The target was a toxin of the RelE/StbE addiction module family from Bacillota. The site consisted largely of arginine-rich loops, together with hydrophobic strand residues and parts of nearby helices, and the binder was an antibody Fv.

Target sequence: MKYKIVRTDKADEQLREITFYIAEDSGSIDIALNYLDKIEAAINDLEDFSMSGSIPRYSILRKQGYRVLIVERHLIFYKVDDNKRTVIIYAIVDGRREYRNLI

Starting design: VH: QVQLVQSGAEVKKPGASVKVSCKGSGYTLEGYNMHWVRQAPGQRLEWIGEILLVVDKAYYNQKFKGRVTLTVDISASTAYMELSSLRSEDTAVYYCARVPPIEPGKPYEEVWGQGTLVTVSS VL: DVVMTQSPLSLPVTPGEPASISCRSSQSLVQSEGYTYLNWYLQKPGQSPQLLIYGASNRASGVPDRFSGSGSGTDFTLKISRVEAEDVGVYYCMQSGSSPYTFGQGTKVEIK

This is the structural model for those sequences.
Amino acid sequence: MKYKIVRTDKADEQLREITFYIAEDSGSIDIALNYLDKIEAAINDLEDFSMSGSIPRYSILRKQGYRVLIVERHLIFYKVDDNKRTVIIYAIVDGRREYRNLI
Amino acid sequence: QVQLVQSGAEVKKPGASVKVSCKGSGYTLEGYNMHWVRQAPGQRLEWIGEILLVVDKAYYNQKFKGRVTLTVDISASTAYMELSSLRSEDTAVYYCARVPPIEPGKPYEEVWGQGTLVTVSS
Amino acid sequence: DVVMTQSPLSLPVTPGEPASISCRSSQSLVQSEGYTYLNWYLQKPGQSPQLLIYGASNRASGVPDRFSGSGSGTDFTLKISRVEAEDVGVYYCMQSGSSPYTFGQGTKVEIK
Repeated sequence: MKYKIVRTDKADEQLREITFYIAEDSGSIDIALNYLDKIEAAINDLEDFSMSGSIPRYSILRKQGYRVLIVERHLIFYKVDDNKRTVIIYAIVDGRREYRNLI
Repeated sequence: QVQLVQSGAEVKKPGASVKVSCKGSGYTLEGYNMHWVRQAPGQRLEWIGEILLVVDKAYYNQKFKGRVTLTVDISASTAYMELSSLRSEDTAVYYCARVPPIEPGKPYEEVWGQGTLVTVSS
Repeated sequence: DVVMTQSPLSLPVTPGEPASISCRSSQSLVQSEGYTYLNWYLQKPGQSPQLLIYGASNRASGVPDRFSGSGSGTDFTLKISRVEAEDVGVYYCMQSGSSPYTFGQGTKVEIK
């Protein structure tokens, strides 16, 4: 049974920024698009495996019900609304950044 | 005030393992990243790996290819680095460092342990 | 691996004089969100490394304003506007934009 995937406007903006800077840094749009595909594939797996993400150790995020997917160096923060069978992607951030202000 | 205290010096034979501890005081580990770096005598600093404490995810320098394991005991405020199949080239001072998340425009400070000498000799 | 190349490797200085250390990376260090993953460290004799500069140009907490960092892309510079006796030690640049993170060879600064 598949869950519906919804991404917030903030998560979409963060994904566009990641893709842009990878293209700029590498000099290759193909490298950036391949990375984007990795992120999107990991997110799409949540349709069938909504609870597969790690539970964060930071107590306030854990108590708020966040789960985390990891793609390379990026953390994908999401919640599951089991009653509506919906996964909500809240943020996509570099794991070295202060993510608490970016969600 | 915030300190990282590492376990004492170790002398090991080739083929053995070593586990270095890094105990924090005056803070919680929640929300930080722990790095491990070594320095062989007369050599530059060399990154071993890091562990992201938010999700218990370790990243390793592939030079060590399966010989290193990074772990954390949050309740004991202690990080560990275990290096197996020791060689004479592994003789070095091993450092742990607590690294905050990057927030541009905000104060940023790293805390380093005092170092642990590991000597590998026959 | 990203190669970090420092110049000079040895820098004798007179107190009160400026000093400049360069660091070149084998690839660009600008990453997602536009952050430059370049740090400068000082390792004083017998001590652990201490962070001076992060993000190429930002001073870490407690670091005197005589230290400044600049550069982007692949070319970076650490400047000490007026060297003091306490500034002796080995200076390292480090990149954390690509795994494995790598350090330069070090620049030994000493009072002549």

All structures and binding effects described here were computed, and none was measured. Binder residues carry the prefix H: or L: for the heavy or light chain, target residues have no prefix, and numbering runs sequentially along each chain.

In the starting model, CDR-H2 stretched from R57 across V68 and I70 to R73, while CDR-H3 paired its backbone with R96 and E98. CDR-L1 reached from I18 and D25 to D94 and R97, and CDR-L3 met R73 and R96. Each step was made on, and compared with, the current lead, meaning the best design up to that point.

In step 1, L:Q31G was predicted to destabilize the complex greatly. The glutamine, in CDR-L1, had formed a hydrogen bond with D25. Glycine has no side chain to offer and may also have loosened the loop, but the variant could not be placed reliably on the target, so the cause remained uncertain. The starting design was retained.

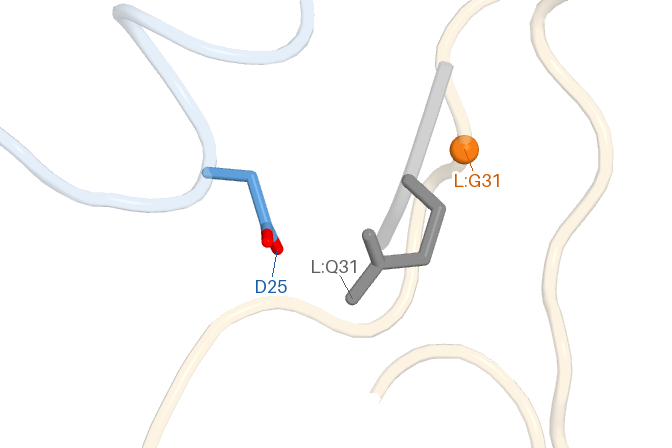
L:Q31G beside D25, with the old side chain in gray, the new residue in orange and the target in blue. The close-ups each come from a single predicted structure, whose polar contacts are dashed; the discussion ignores those that don't recur across predictions.

Step 2, L:S28T in the same loop, left computed binding about the same. The serine had also hydrogen-bonded to D25, whereas threonine only grazed it, and L:E33 now lay near the similarly charged E17. The serine's bond therefore seemed to contribute little. The substitution was not kept.

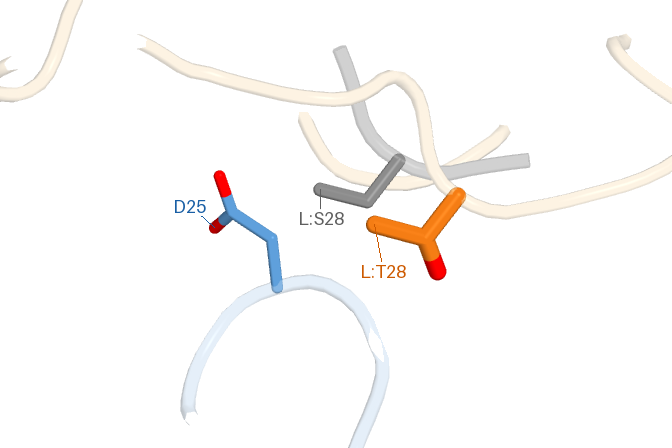
L:S28T, shown with target residue D25.

With H:K57H in step 3, computed binding went up sharply, and the variant became the current lead. Both lysine and histidine at this CDR-H2 position rested against I70. A compact, mostly neutral ring may have suited that hydrophobic neighbor better than a flexible cation, especially on a surface rich in arginine. The surrounding contacts also rearranged. Backbone hydrogen bonds linked H:L29 to Y58 and H:L52 to the target's R57, and H:V54 reached F77. Meanwhile H:E30 lost its bond to the S59 backbone, H:V55 left I70, and H:D56 stopped packing against R57. The gain could not be traced to any single contact.

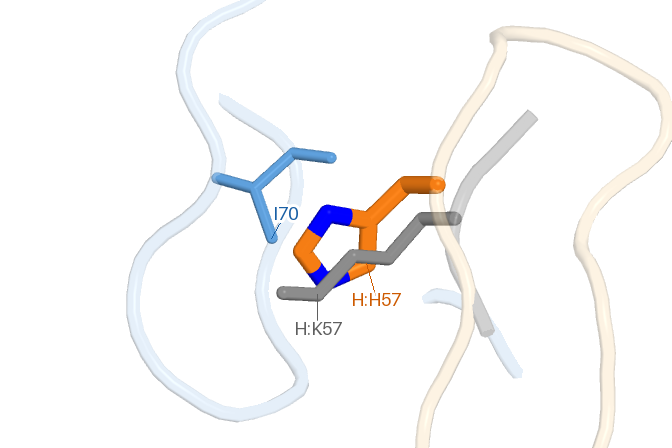
H:K57H next to I70 of the target.

Step 4 introduced L:G97L in CDR-L3, and the ranking hardly moved. Glycine had only skimmed R96, while the leucine residue made a backbone hydrogen bond to it. L:S32 gained bonds to E24 and D25, but L:E33 lost its packing and salt bridge with R97 and approached the acidic D25, and the bond from H:L29 to Y58 disappeared. Gains and losses may have cancelled, and the current lead stood.

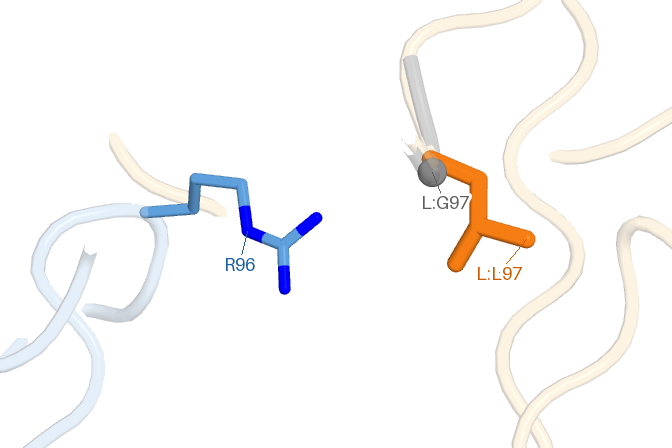
L:G97L and the target's R96.

A larger residue at the same position, L:G97W in step 5, was likewise expected neither to help nor to hurt. The backbone bond to R96 appeared again and H:Y59 settled against R73, while H:L29 lost Y58 and H:P101 lost R97. Neither large side chain found packing of its own, which suggested a position with room for bulk but no pocket to reward it. Glycine stayed.

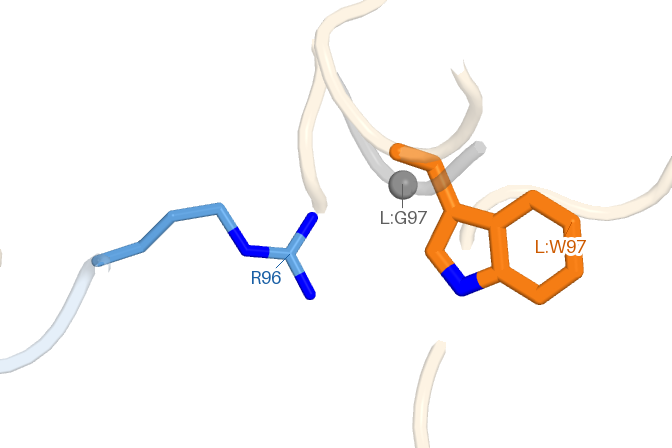
L:G97W, drawn with R96 of the target.

Step 6, H:E50D in CDR-H2, was predicted to improve binding and was carried forward. The glutamate had paired with R73 in the starting model but held no consistent target contact in the current lead. Aspartate restored the salt bridge, perhaps because its shorter, less mobile side chain presented the same charge more steadily. Packing was gained between H:L52 and L75, H:V55 and I70, and H:Y59 and R73, although the backbone bonds and the F77 contact acquired in step 3 were lost.

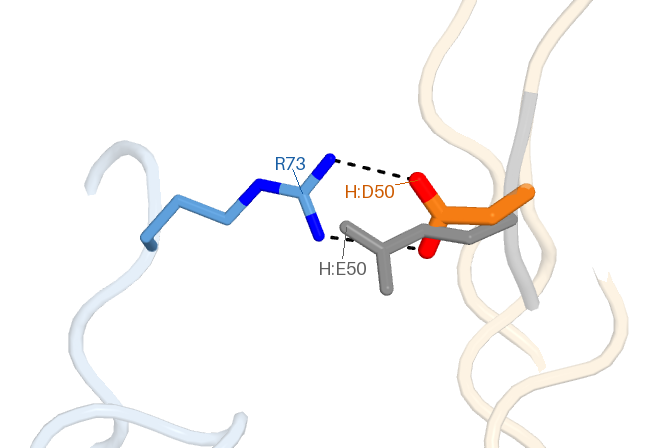
H:E50D alongside target residue R73.

The variant of step 7, L:Y37R, ranked lower and was dropped. The CDR-L1 tyrosine had lain against R96. Arginine kept that contact and added a salt bridge to D94, and H:P101 regained R97, but the new positive charge sat close to that of R96. Repulsion, the loss of the aromatic ring, or both probably outweighed the ion pair. A new charge has to be judged against all of its neighbors.

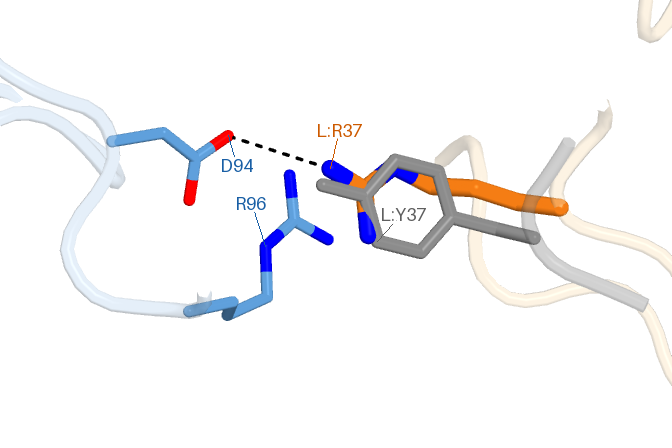
L:Y37R with the target's D94 and R96.

Computed binding went down steeply with H:Y59M in step 8. In CDR-H2, the tyrosine had packed against E72 and R73 and hydrogen-bonded to the E72 backbone. Methionine preserved the packing, and L:Y101 gained some against R73, but the hydrogen bond was gone. The position appeared to need more than nonpolar bulk, plausibly a rigid ring holding a hydroxyl against the target's main chain. Tyrosine was retained.

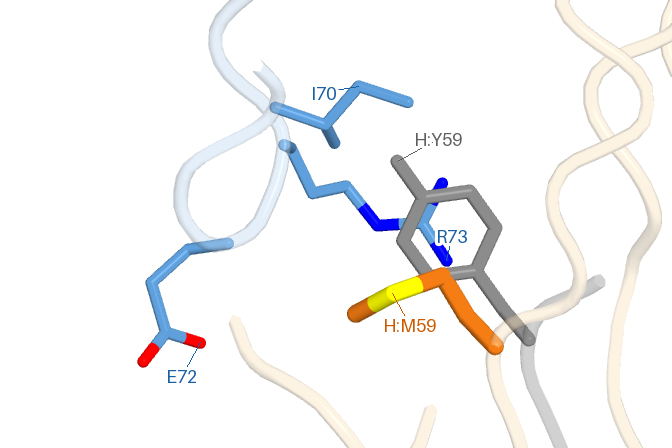
H:Y59M among target residues I70, E72 and R73.

In step 9, L:E33I in CDR-L1 was predicted to impair binding severely. Isoleucine lay against R97 as glutamate had, yet the binder shifted on the target and L:Y101 lost its hydrogen bond to R96. A side chain that branches near the backbone and lacks any polar group may have fitted this charged patch poorly. The current lead was unchanged.

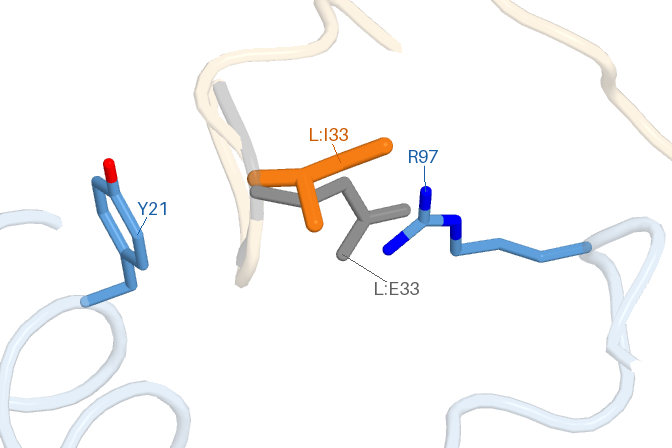
L:E33I, shown with Y21 and R97 of the target.

The neighboring substitution L:G34A, in step 10, made no appreciable difference to the ranking. Glycine had brushed Y21, and alanine made no lasting contact with the target. The added methyl group seemed to be tolerated at the rim of the interface, and it was not adopted.

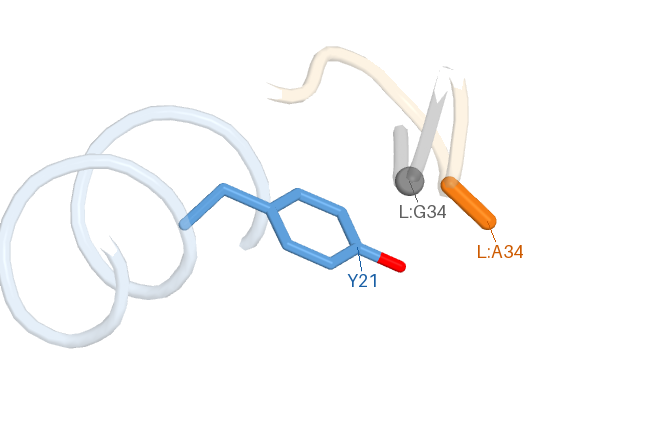
L:G34A and target residue Y21.

Step 11, L:S28K, ranked about level with the current lead and was also set aside. By then the serine only grazed D25, and lysine did no more. Placing a positive charge near that acid was not enough to produce a salt bridge, and the result agreed with the indifference to threonine at this position.

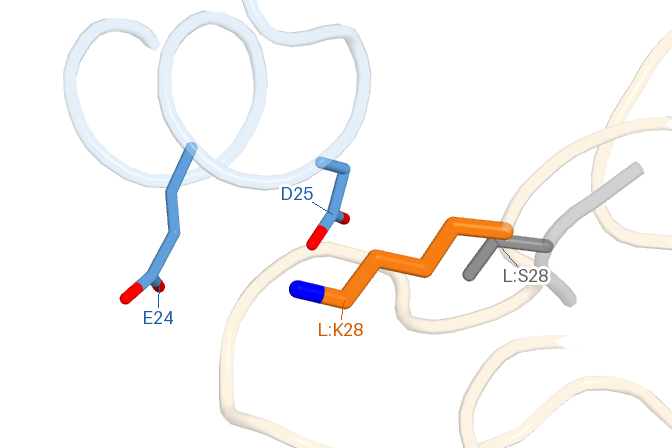
L:S28K, drawn with the target's E24 and D25.

L:Y37Q, in step 12, was expected to hurt binding and was not kept. Glutamine scarcely reached R96, against which the tyrosine had packed. Elsewhere H:L52 lost L75, while H:P101 gained R97. Because a neutral replacement ranked lower just as arginine had, repulsion could not explain both results. The simpler inference was that R96 favored the broad face of an aromatic ring.

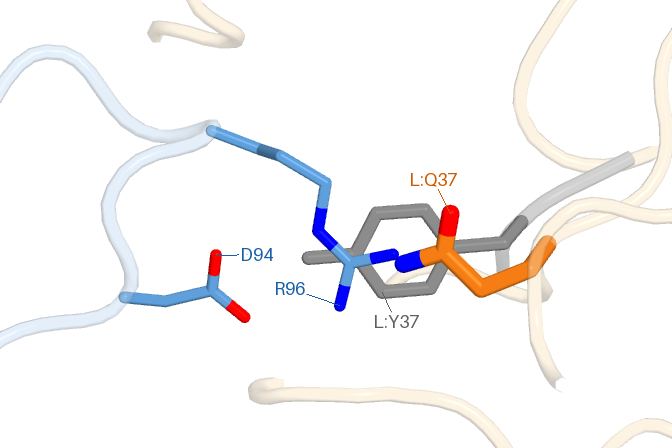
L:Y37Q near target residues D94 and R96.

Step 13 brought H:P101Q in CDR-H3, which was predicted to destabilize the complex. Proline had rested on E98. Glutamine instead touched R96, R97 and Y99, while the bond from L:Y101 to R96 was lost. The wider contact may not have repaid the loss of proline's rigidity next to H:I102, the residue that paired with the target's backbone. Proline stayed in place.

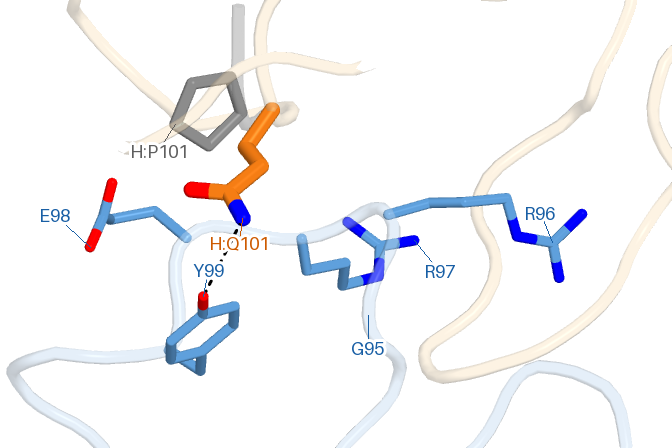
H:P101Q with the target segment from G95 to Y99.

With H:P100L in step 14, computed binding went down, and the current lead again stood. Neither proline nor leucine made a persistent target contact, so the effect was probably indirect, through the shape of CDR-H3. Changes elsewhere fitted that reading: H:L52 and H:V55 gained backbone bonds to R57, but H:L52 left L75 and L:Y101 lost its bond to R96.

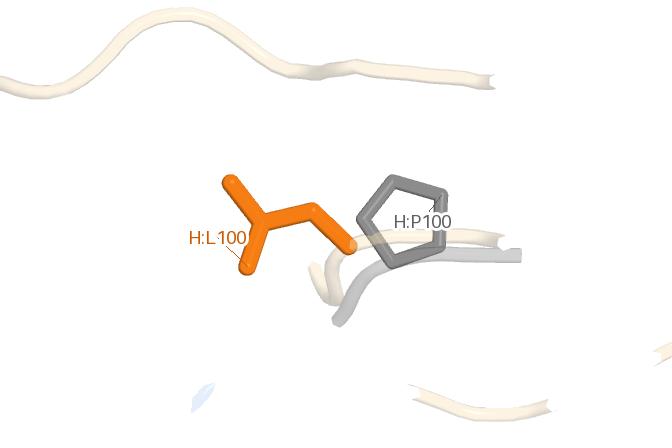
H:P100L, with no target residue close enough to be drawn.

In step 15, L:E33W was predicted to stabilize the complex, and the variant became the current lead. Tryptophan kept the glutamate's contact with R97 and also packed against and hydrogen-bonded to D94. Nearby, H:I102 gained packing against R96, and L:S32 met I18 and bonded to H74. The indole offers a flat face to an arginine and an NH donor to an acid. Isoleucine offers neither, which could explain why removing the same negative charge had opposite outcomes.

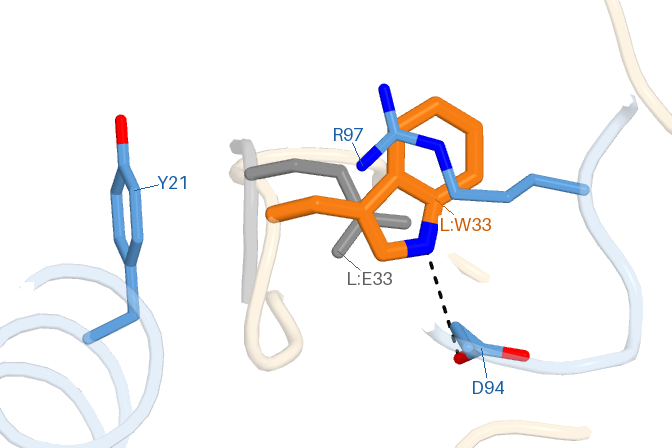
L:E33W among the target's Y21, D94 and R97.

The best design overall was therefore H:E50D+H:K57H+L:E33W, which ranked far higher than the start and had a confidently modelled interface.

Final design: VH: QVQLVQSGAEVKKPGASVKVSCKGSGYTLEGYNMHWVRQAPGQRLEWIGDILLVVDHAYYNQKFKGRVTLTVDISASTAYMELSSLRSEDTAVYYCARVPPIEPGKPYEEVWGQGTLVTVSS VL: DVVMTQSPLSLPVTPGEPASISCRSSQSLVQSWGYTYLNWYLQKPGQSPQLLIYGASNRASGVPDRFSGSGSGTDFTLKISRVEAEDVGVYYCMQSGSSPYTFGQGTKVEIK

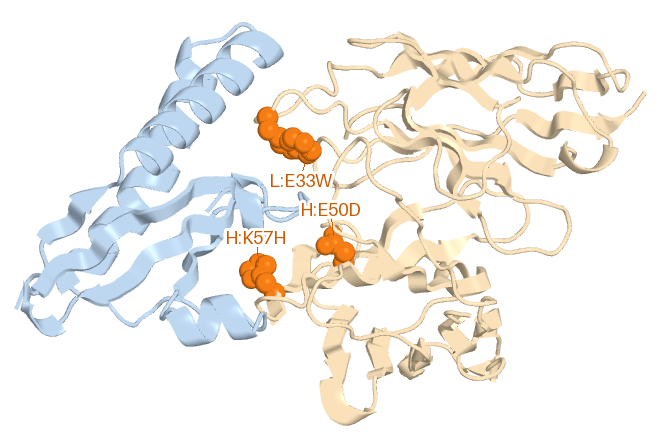
The whole final complex, with the target in pale blue, the binder in pale orange and the side chains that differ from the start as orange spheres.

Around I70, E72 and R73, the predictions favored histidine over lysine at H:57, the shorter acid at H:50, and a tyrosine at H:59 able to bond to the target's backbone. Around D94, R96 and R97, they favored aromatic residues that can also donate hydrogen bonds, namely tryptophan at L:33 and tyrosine at L:37. They also favored keeping the prolines at H:100 and H:101, and glutamine over glycine at L:31, although that glutamine showed no steady contact in the final model. The hydrophobic contacts of H:L52, H:V54 and H:V55, the salt bridge from H:D56 to R57 and the backbone pairing of H:I102 supported the modelled interface but were not tested by substitution.

Larger side chains at L:28, L:34 and L:97 brought no predicted benefit. The predictions argued against isoleucine at L:33, against exchanging the tyrosines at H:59 or L:37 for flexible side chains, even one that gained a salt bridge, and against disturbing the hydrogen bond from L:Y101 to R96, whose loss accompanied several of the lower rankings.